# Mutating a minibinder against a Bacteroidota DUF5050 domain-containing protein

The binder covers a surface of this DUF5050 domain-containing protein that is built mostly from loops, with several strands and a little helix. Aromatic and aliphatic patches lie among charged side chains. Every structure and binding outcome here is predicted by computation, and none is measured at the bench.

Target sequence: MKELTILLILLSYNLFAQLERTKFLITTVRTGDTEIFAVNPVTGDAFNISKAPMSEERYPAWHPNGKQVIFTSNREDGKTFNYYIANLDGSHLKKITNLPEGSVAYWASFTSDGKWIYFNEGNTSKIYRVTPEGRQQEEVTEGRDACISPDGKKFVFTQKGQKGWGVWIMDSDGKNRVQIIPNESEIGGIAPVWSPDGKRVAFSMQVGEIAEIFSCNADGSDLRQLTNIKQISSSPAYSPDGRFITFRVTNEAYWRDVKKMKQTYDEKAGDKRPIWVMNVDGSNARIVEVLHYQCAMDGSRAEIFNIK

Starting 67-residue minibinder: MKKVTEEQKELARKINEDITGKDVELSDEEVRAIVDELLSGKLLAKFIFFPNQYDIYVPRAKFLFKE

Co-folded model of the target and the binder:
Amino acid sequence: MKELTILLILLSYNLFAQLERTKFLITTVRTGDTEIFAVNPVTGDAFNISKAPMSEERYPAWHPNGKQVIFTSNREDGKTFNYYIANLDGSHLKKITNLPEGSVAYWASFTSDGKWIYFNEGNTSKIYRVTPEGRQQEEVTEGRDACISPDGKKFVFTQKGQKGWGVWIMDSDGKNRVQIIPNESEIGGIAPVWSPDGKRVAFSMQVGEIAEIFSCNADGSDLRQLTNIKQISSSPAYSPDGRFITFRVTNEAYWRDVKKMKQTYDEKAGDKRPIWVMNVDGSNARIVEVLHYQCAMDGSRAEIFNIK
Amino acid sequence: MKKVTEEQKELARKINEDITGKDVELSDEEVRAIVDELLSGKLLAKFIFFPNQYDIYVPRAKFLFKE
Repeated sequence: MKELTILLILLSYNLFAQLERTKFLITTVRTGDTEIFAVNPVTGDAFNISKAPMSEERYPAWHPNGKQVIFTSNREDGKTFNYYIANLDGSHLKKITNLPEGSVAYWASFTSDGKWIYFNEGNTSKIYRVTPEGRQQEEVTEGRDACISPDGKKFVFTQKGQKGWGVWIMDSDGKNRVQIIPNESEIGGIAPVWSPDGKRVAFSMQVGEIAEIFSCNADGSDLRQLTNIKQISSSPAYSPDGRFITFRVTNEAYWRDVKKMKQTYDEKAGDKRPIWVMNVDGSNARIVEVLHYQCAMDGSRAEIFNIK
Repeated sequence: MKKVTEEQKELARKINEDITGKDVELSDEEVRAIVDELLSGKLLAKFIFFPNQYDIYVPRAKFLFKE
């Protein structure tokens, strides 16, 4: 008992030390409107990357080079969410997409070589790609909530199956669409992503009235439930080195207020969708306390920026 | 009361499919009812599981149904 207790304390401490040299890219409301911050998940040290108090910034992702970030912003017209790229200090900001008025780009993913950015457009469910320099923007195929594999050969995405939303894979040209596991969610919110090595997929799946984070191999084998939080876990993202998964958990008090259609939201009641982090196997799942009361209500993922 | 446009019907059909799982034709009254529920916040609980769709539908509905 004593030796096991000491081991568990040491394992917990080691996780804390590993996160200290990381930064989380988050969408936050600490400045009023949504903005993109880089935040140390241990110390809470924070830097405002987007610096755009009159517009909405969402859906951050980091470039595989470890030196640049992309995010959506409606800063030009208040209506159209295009992707922008910037250095981590916010310098050299450049618009990299040019989408029709009212478009909402979201959940972009890089190929591992950094040559292509694939992203979703929400009004049409079309999947586009563009280079980080803003060149060769083109429609690739159609699919909901798609994530490109690191090697650029496959998408994981969500599509209706027999009774609800499932986890589907297709070739990057849109052919050979297959549902990889029989599980389906009547309530949506799958949000599938590839592991950095391209071998696994993580996603949210309905369990009764709530949702948990799951993973499986690309062929659907070795399905594992990673979380057992008994709330609404969503929006998973892997760390670049594949050791960690971040996810969002909808606060139960907030969820009950929304279900009852109460007229007031108490900002003091806690974070609406706090960020959690866990080991890739689901162990050591915990809330990131320094981000409490700051997380945006939107669909953005919390992206780990590693110190490589 | 004006007839709903094809764009308004398409938006409501997509919203209905997301919340019920059914892709069905909707009457003008059903279209208005779904959009009213969305814009009044009554559907927020249905989108807690996939808030990215809420990020898309609310602005679109405000644009298409604004007076």

At the start, binder helix 1 makes polar contacts, helix 3 and the following loop cover hydrophobic side chains, and helix 4 meets a mixed surface. All mutations are in the binder.

## A45→D and R60→D

A45, in helix 3, rests on target V258, while R60, in helix 4, grazes target N123. The mutant with aspartate at both is predicted to bind worse and is dropped. It has no reliable modelled pose. A carboxylate beside valine could be unfavorable, but either mutation may be responsible.

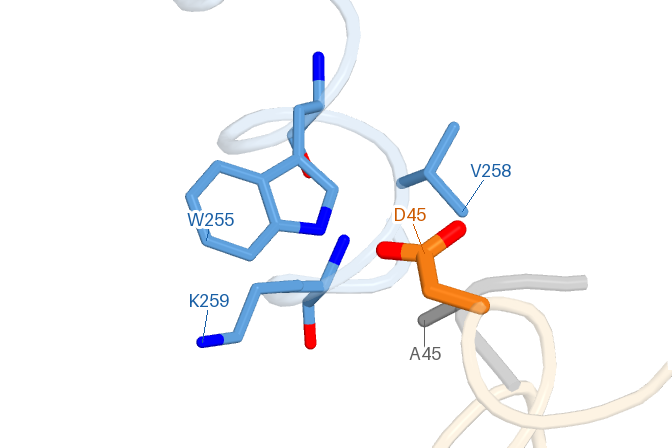
A45→D overlaid on the earlier pose, with the old side chain gray, the new one orange and target W255, V258 and K259 blue. Throughout, dashed lines are the polar contacts of just the one model drawn; the text goes by what most predictions agree on, which may be fewer bonds.

## K42→Y

K42, in helix 3, has no lasting contact with the target. Tyrosine here is predicted to bind worse, so the starting design stays. The mutant cannot be placed with confidence, and the contacts do not explain the loss.

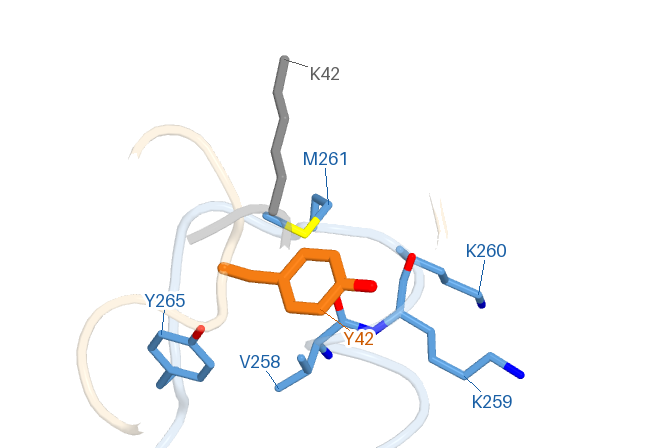
K42→Y overlaid on the earlier pose, near target V258, K259 and Y265.

## L44→M and F63→Y

L44, in helix 3, lies against target Y265, and F63, in helix 4, has no consistent partner. This mutant is predicted to bind better and becomes the best design so far.

M44 now meets target M297, and Y63 lies along target E101 and G102. Binder D55 and P59 gain packing against target R58 and V104 respectively, though binder G21 loses its backbone hydrogen bond to target K160. Methionine's flexible reach and tyrosine's polar tip may both suit these loops, but their effects cannot be separated.

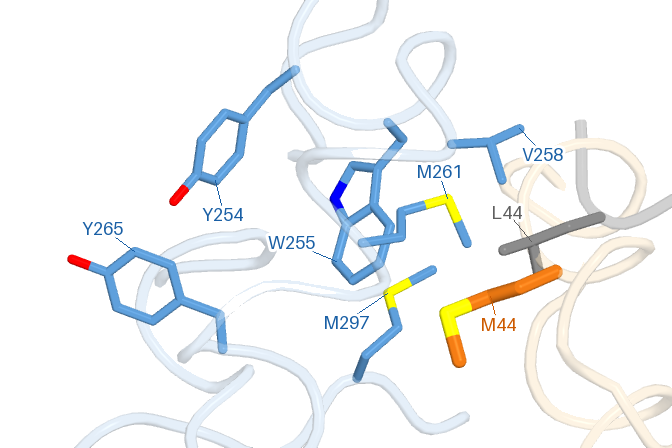
L44→M with target W255, Y265 and M297.

## E17→D and S40→L

E17, in helix 1, forms a salt bridge with target K160, whereas S40, in helix 2, makes no regular contact. The pair is predicted to bind worse than the best design so far and is discarded. No dependable pose emerges. The shorter aspartate may struggle to reach the lysine, though an exposed leucine could also carry a cost.

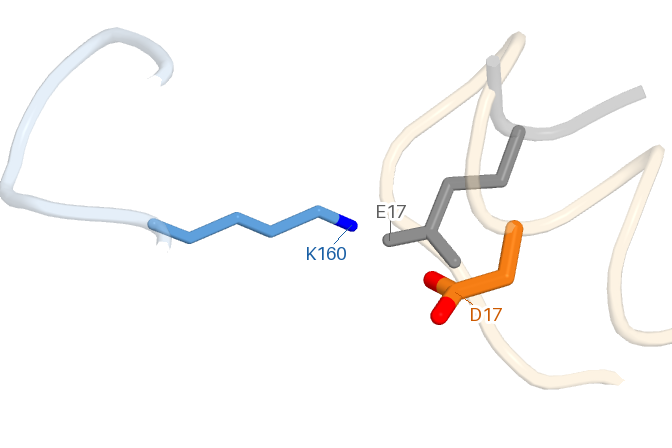
E17→D with target K160.

## D55→E

D55, in helix 4, forms a salt bridge with target R58 and hydrogen bonds to target Y59 and the G299 backbone, while sitting near the like charge of target D298. With glutamate, the design is predicted to bind far worse, and D55 stays. The new pose is uncertain. Since the charge is unchanged, the extra length probably disrupts a closely spaced polar site.

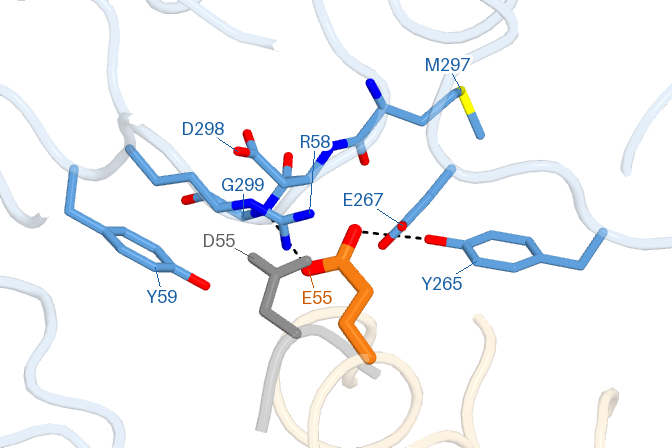
D55→E with target R58, Y59, D298 and G299.

## D55→L and R60→L

Leucines replace D55, with its polar links to target R58, Y59 and G299, and R60, which now leans on target N123. The mutant is predicted to bind far worse and is set aside. Its contacts cannot be read reliably. Leucine side chains form no hydrogen bonds, which plausibly makes them poor matches for either polar site.

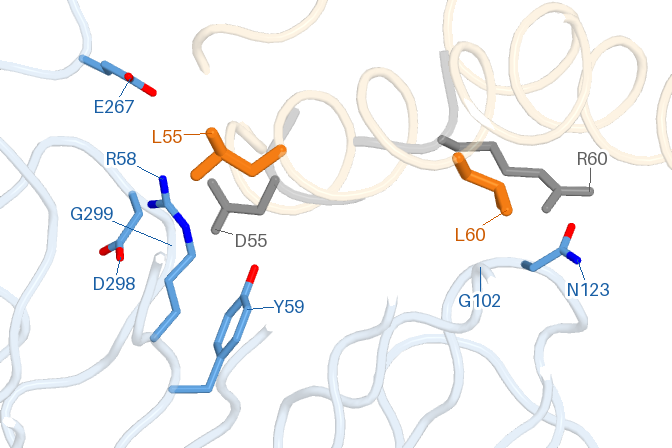
D55→L and R60→L with target R58, Y59, G102 and N123.

## P51→L

P51 sits at the start of helix 4, against target D298 and G299. Leucine is predicted to bind far worse, so proline remains. The mutant finds no convincing position on the target. Proline often suits a helix's first turn, and leucine may give up that rigidity without a compensating interaction.

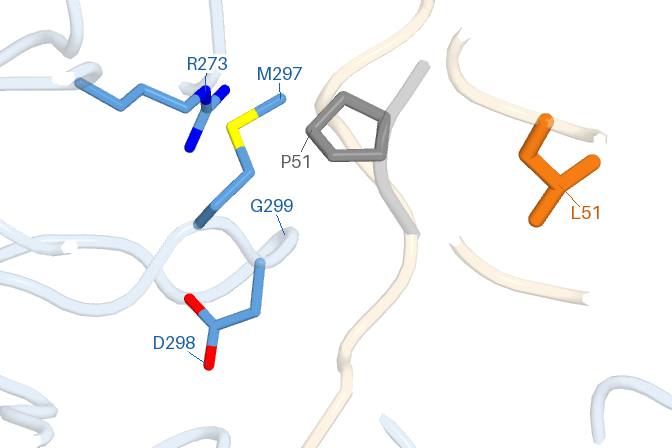
P51→L overlaid on the earlier pose, near target R273, D298 and G299.

## D55→Y

An aromatic ring replaces the aspartate that links to target R58, Y59 and G299. This mutant is predicted to bind worse and is not kept.

Y55 packs against target R58, M297 and D298, but the salt bridge and hydrogen bonds are gone. Binder N52 also loses its hydrogen bond to target D145, and binder P59 leaves target F81. The ring seems to find room at the expense of neighboring helix 4 contacts.

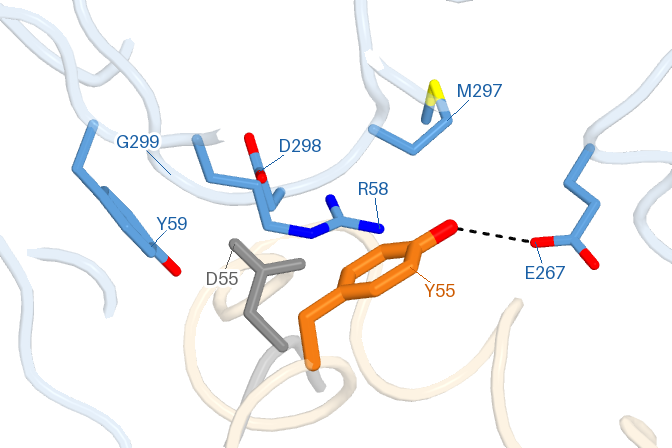
D55→Y with target R58, Y59, M297 and D298.

## G21→E

G21, in the loop after helix 1, only brushes target K160. The glutamate mutant is predicted to bind better and is carried forward. E21 makes just glancing contact with target K160 and E186. Attraction to the lysine may help, but such light contacts do not really explain the gain.

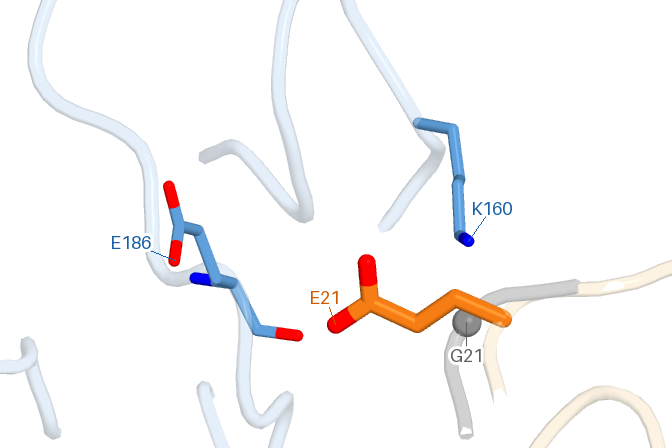
G21→E with target K160 and E186.

## F49→I and D55→S

F49, in the loop before helix 4, nestles among target I187, I210, A211 and I232, while D55 holds target R58, Y59 and G299. Together the mutations are predicted to bind far worse, and the mutant is dropped. There is no trustworthy pose. Isoleucine may cover the hydrophobic patch less fully and serine forfeits a salt bridge, but this mutant cannot distinguish those costs.

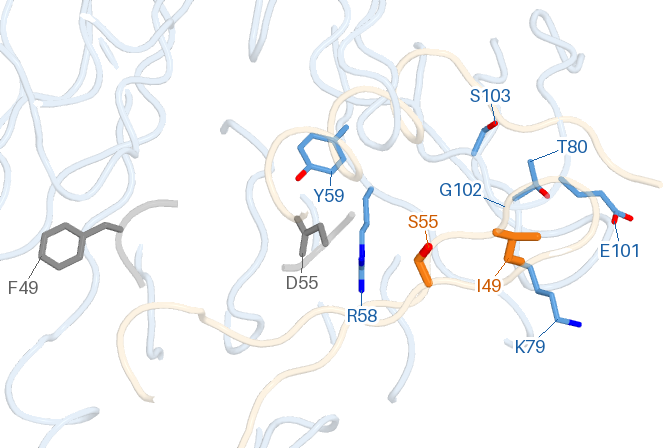
The F49→I, D55→S mutant overlaid on the earlier pose, with target R58, Y59, K79 and E101.

## P51→Y and I56→V

In helix 4, P51 touches target R273, D298 and G299, and I56 sits on target V104, Y106 and G122. The mutant is predicted to bind better and takes over as the best design so far.

Y51 hydrogen bonds to target T250 and packs against target R273 and M297, while V56 keeps isoleucine's partners. Binder F50 gains contact with target W165, and binder Q53 a hydrogen bond to target D145. Tyrosine's long reach and hydroxyl offer a plausible explanation, although the smaller valine may also help the helix settle.

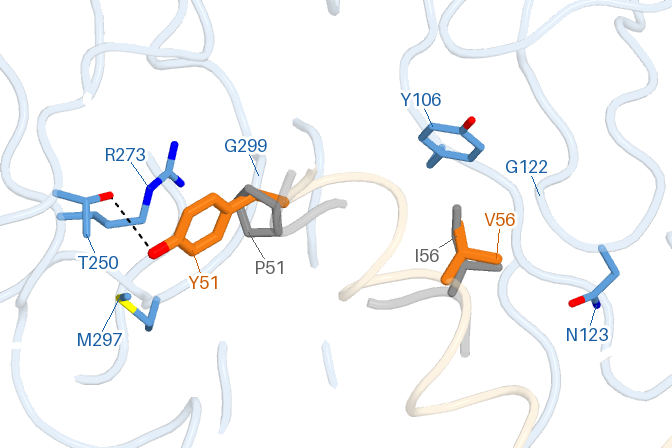
P51→Y and I56→V with target Y106, G122, T250, R273 and M297.

## E21→G, K46→D and D55→S

E21 now hydrogen bonds to target K160 through its backbone, and K46, in helix 3, has no stable partner. D55 hydrogen bonds to target Y59 and G299, still close to target D298. The triple mutant is predicted to bind better, and all three mutations are kept.

The restored G21 retains the backbone bond, and D46 forms a salt bridge with target K259. S55 packs against target Y59, keeps the bond to target G299 and adds a backbone hydrogen bond with target R58. Better charge matching is a likely reason: an acid appears beside target K259 and another disappears beside target D298. Serine's acceptance here also points to F49→I as the earlier problem, though the surrounding sequence differs.

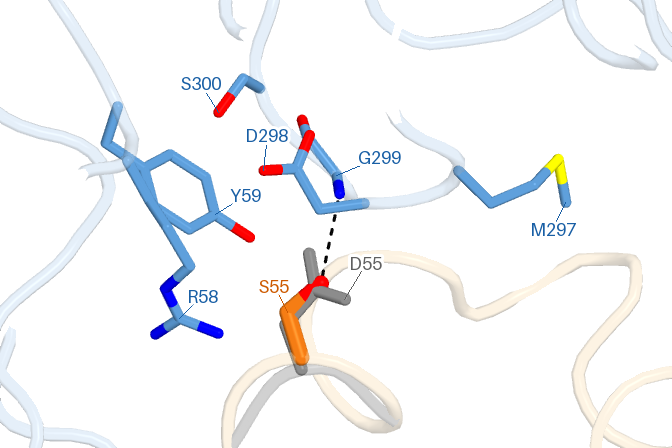
D55→S with target R58, Y59, D298 and G299.

## D18→K, F50→M and Y51→D

D18, in helix 1, forms a salt bridge with target R144. Loop residue F50 covers target W165, I187 and I190, and Y51 engages target T250, R273 and M297. The mutant is predicted to bind far worse and is discarded. Its placement is unresolved. Lysine facing arginine should repel, and losing both rings probably strips away packing.

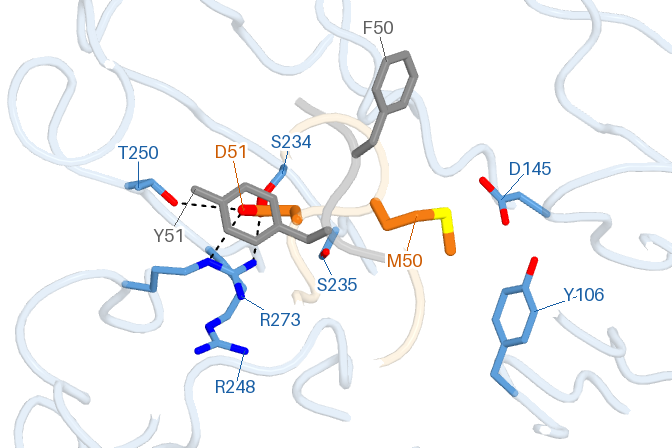
Y51→D and F50→M with target Y106, S234, T250 and R273.

## D46→E and Y51→T

D46 pairs with target K259, while Y51 hydrogen bonds to target T250 and lies against target R273 and M297. This combination is predicted to bind far worse, so neither mutation stays. E46 only skims target K259, and T51 keeps only target R273. Threonine appears too short to span the site, and the lost salt bridge may add to the cost.

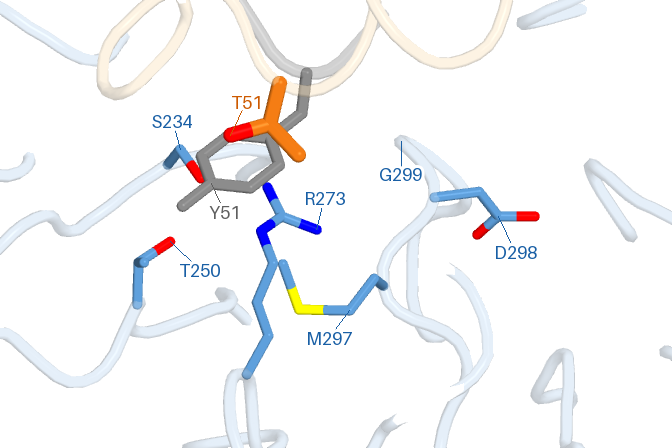
Y51→T with target T250, R273 and M297.

## R60→Q

R60 hydrogen bonds to the backbone of target G102 and rests on target N123. With glutamine as the sole change, the design is predicted to bind far worse, and arginine is retained. No pose is reliable enough to inspect. Arginine's length and charged guanidinium group probably hold this target loop in a way that a shorter, neutral amide cannot.

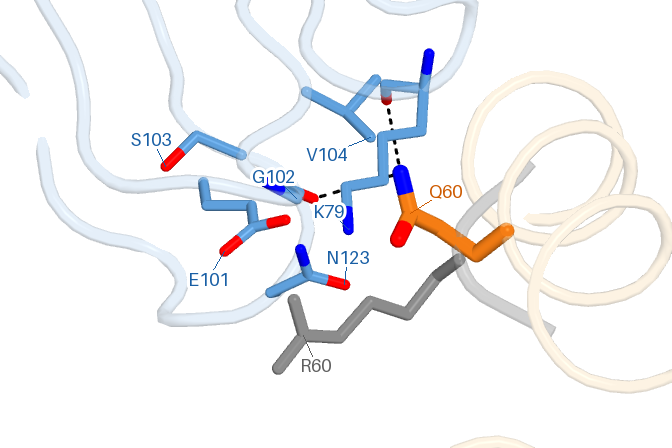
R60→Q with target E101, G102 and N123.

## M44→W, R60→K and Y63→R

M44 fits among target W255, Y265 and M297, and R60 contacts target G102 and N123. Y63 lies on target K79, E101 and G102, hydrogen bonding to that glutamate. The mutant is predicted to bind far worse and is dropped. Its binding geometry is unclear. Tryptophan may crowd its site, lysine lacks arginine's bonding geometry, and R63 may repel target K79, but none is tested alone.

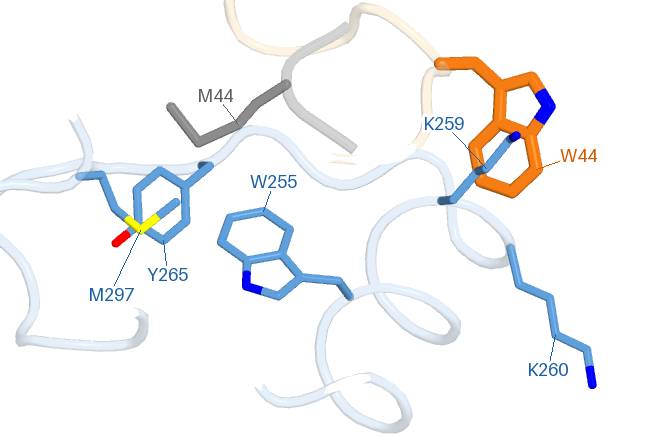
M44→W overlaid on the earlier pose, near target W255, Y265 and M297.

## Y51→V and Y57→R

Y51 spans target T250, R273 and M297, while Y57, also in helix 4, scarcely reaches target R144. The pair is predicted to bind far worse, leaving the best design so far unchanged. The mutant has no well-defined pose. Valine lacks tyrosine's reach and hydroxyl, and R57 may bring positive charge too close to target R144.

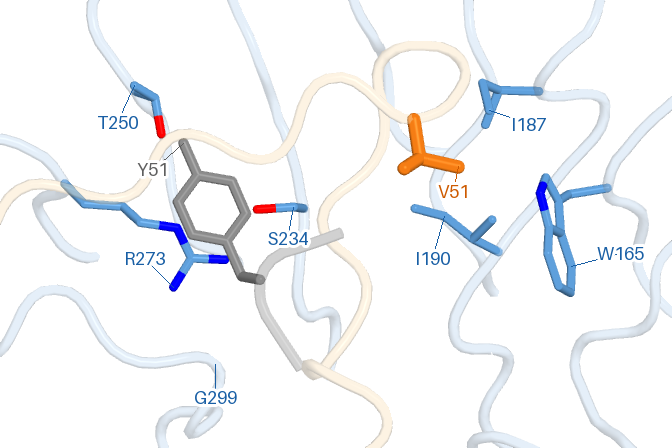
Y51→V overlaid on the earlier pose, near target S234, T250 and R273.

## What this target wants from a binder

The best design overall carries L44→M, K46→D, P51→Y, D55→S, I56→V and F63→Y, and is predicted to bind far better than the start, with a confidently modelled interface.

Final sequence: MKKVTEEQKELARKINEDITGKDVELSDEEVRAIVDELLSGKLMADFIFFYNQYSVYVPRAKYLFKE

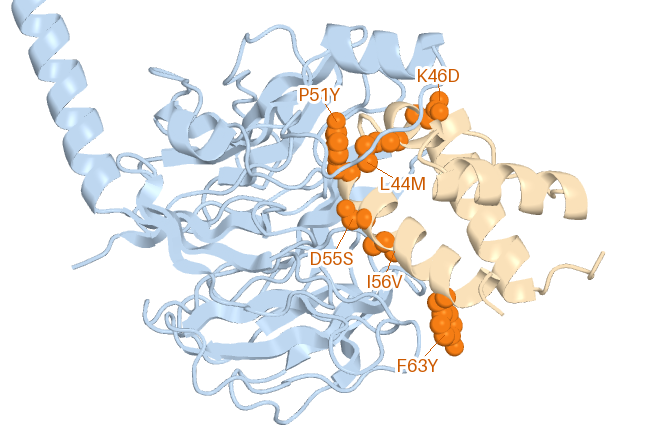
The final complex, with the target pale blue, the binder pale orange and side chains that differ from the start as orange spheres.

The predictions favor a hydrophobic binder loop, I48, F49 and F50, over the patch around target I187 and I232, with flexible M44 against target W255, Y265 and M297. They also favor acids opposite the target's bases: binder E17, D18 and D46 face target K160, R144 and K259 respectively.

Along helix 4, the favored pattern is a tyrosine at 51 reaching target T250, a small polar residue at 55, a compact aliphatic one at 56, arginine at 60 and tyrosine at 63. Binder N52 and Q53 hydrogen bond to target D145, and binder P59 covers target F81 and V104, though these positions and I48 remain untested.

Single mutations argue most directly against leucine at 51, glutamate or tyrosine at 55, glutamine at 60 and tyrosine at 42. With less certainty, the combined mutants argue against removing the rings at 49 to 51, adding bulk at 44, or changing the length or charge of the acids that form salt bridges at 17, 18 and 46.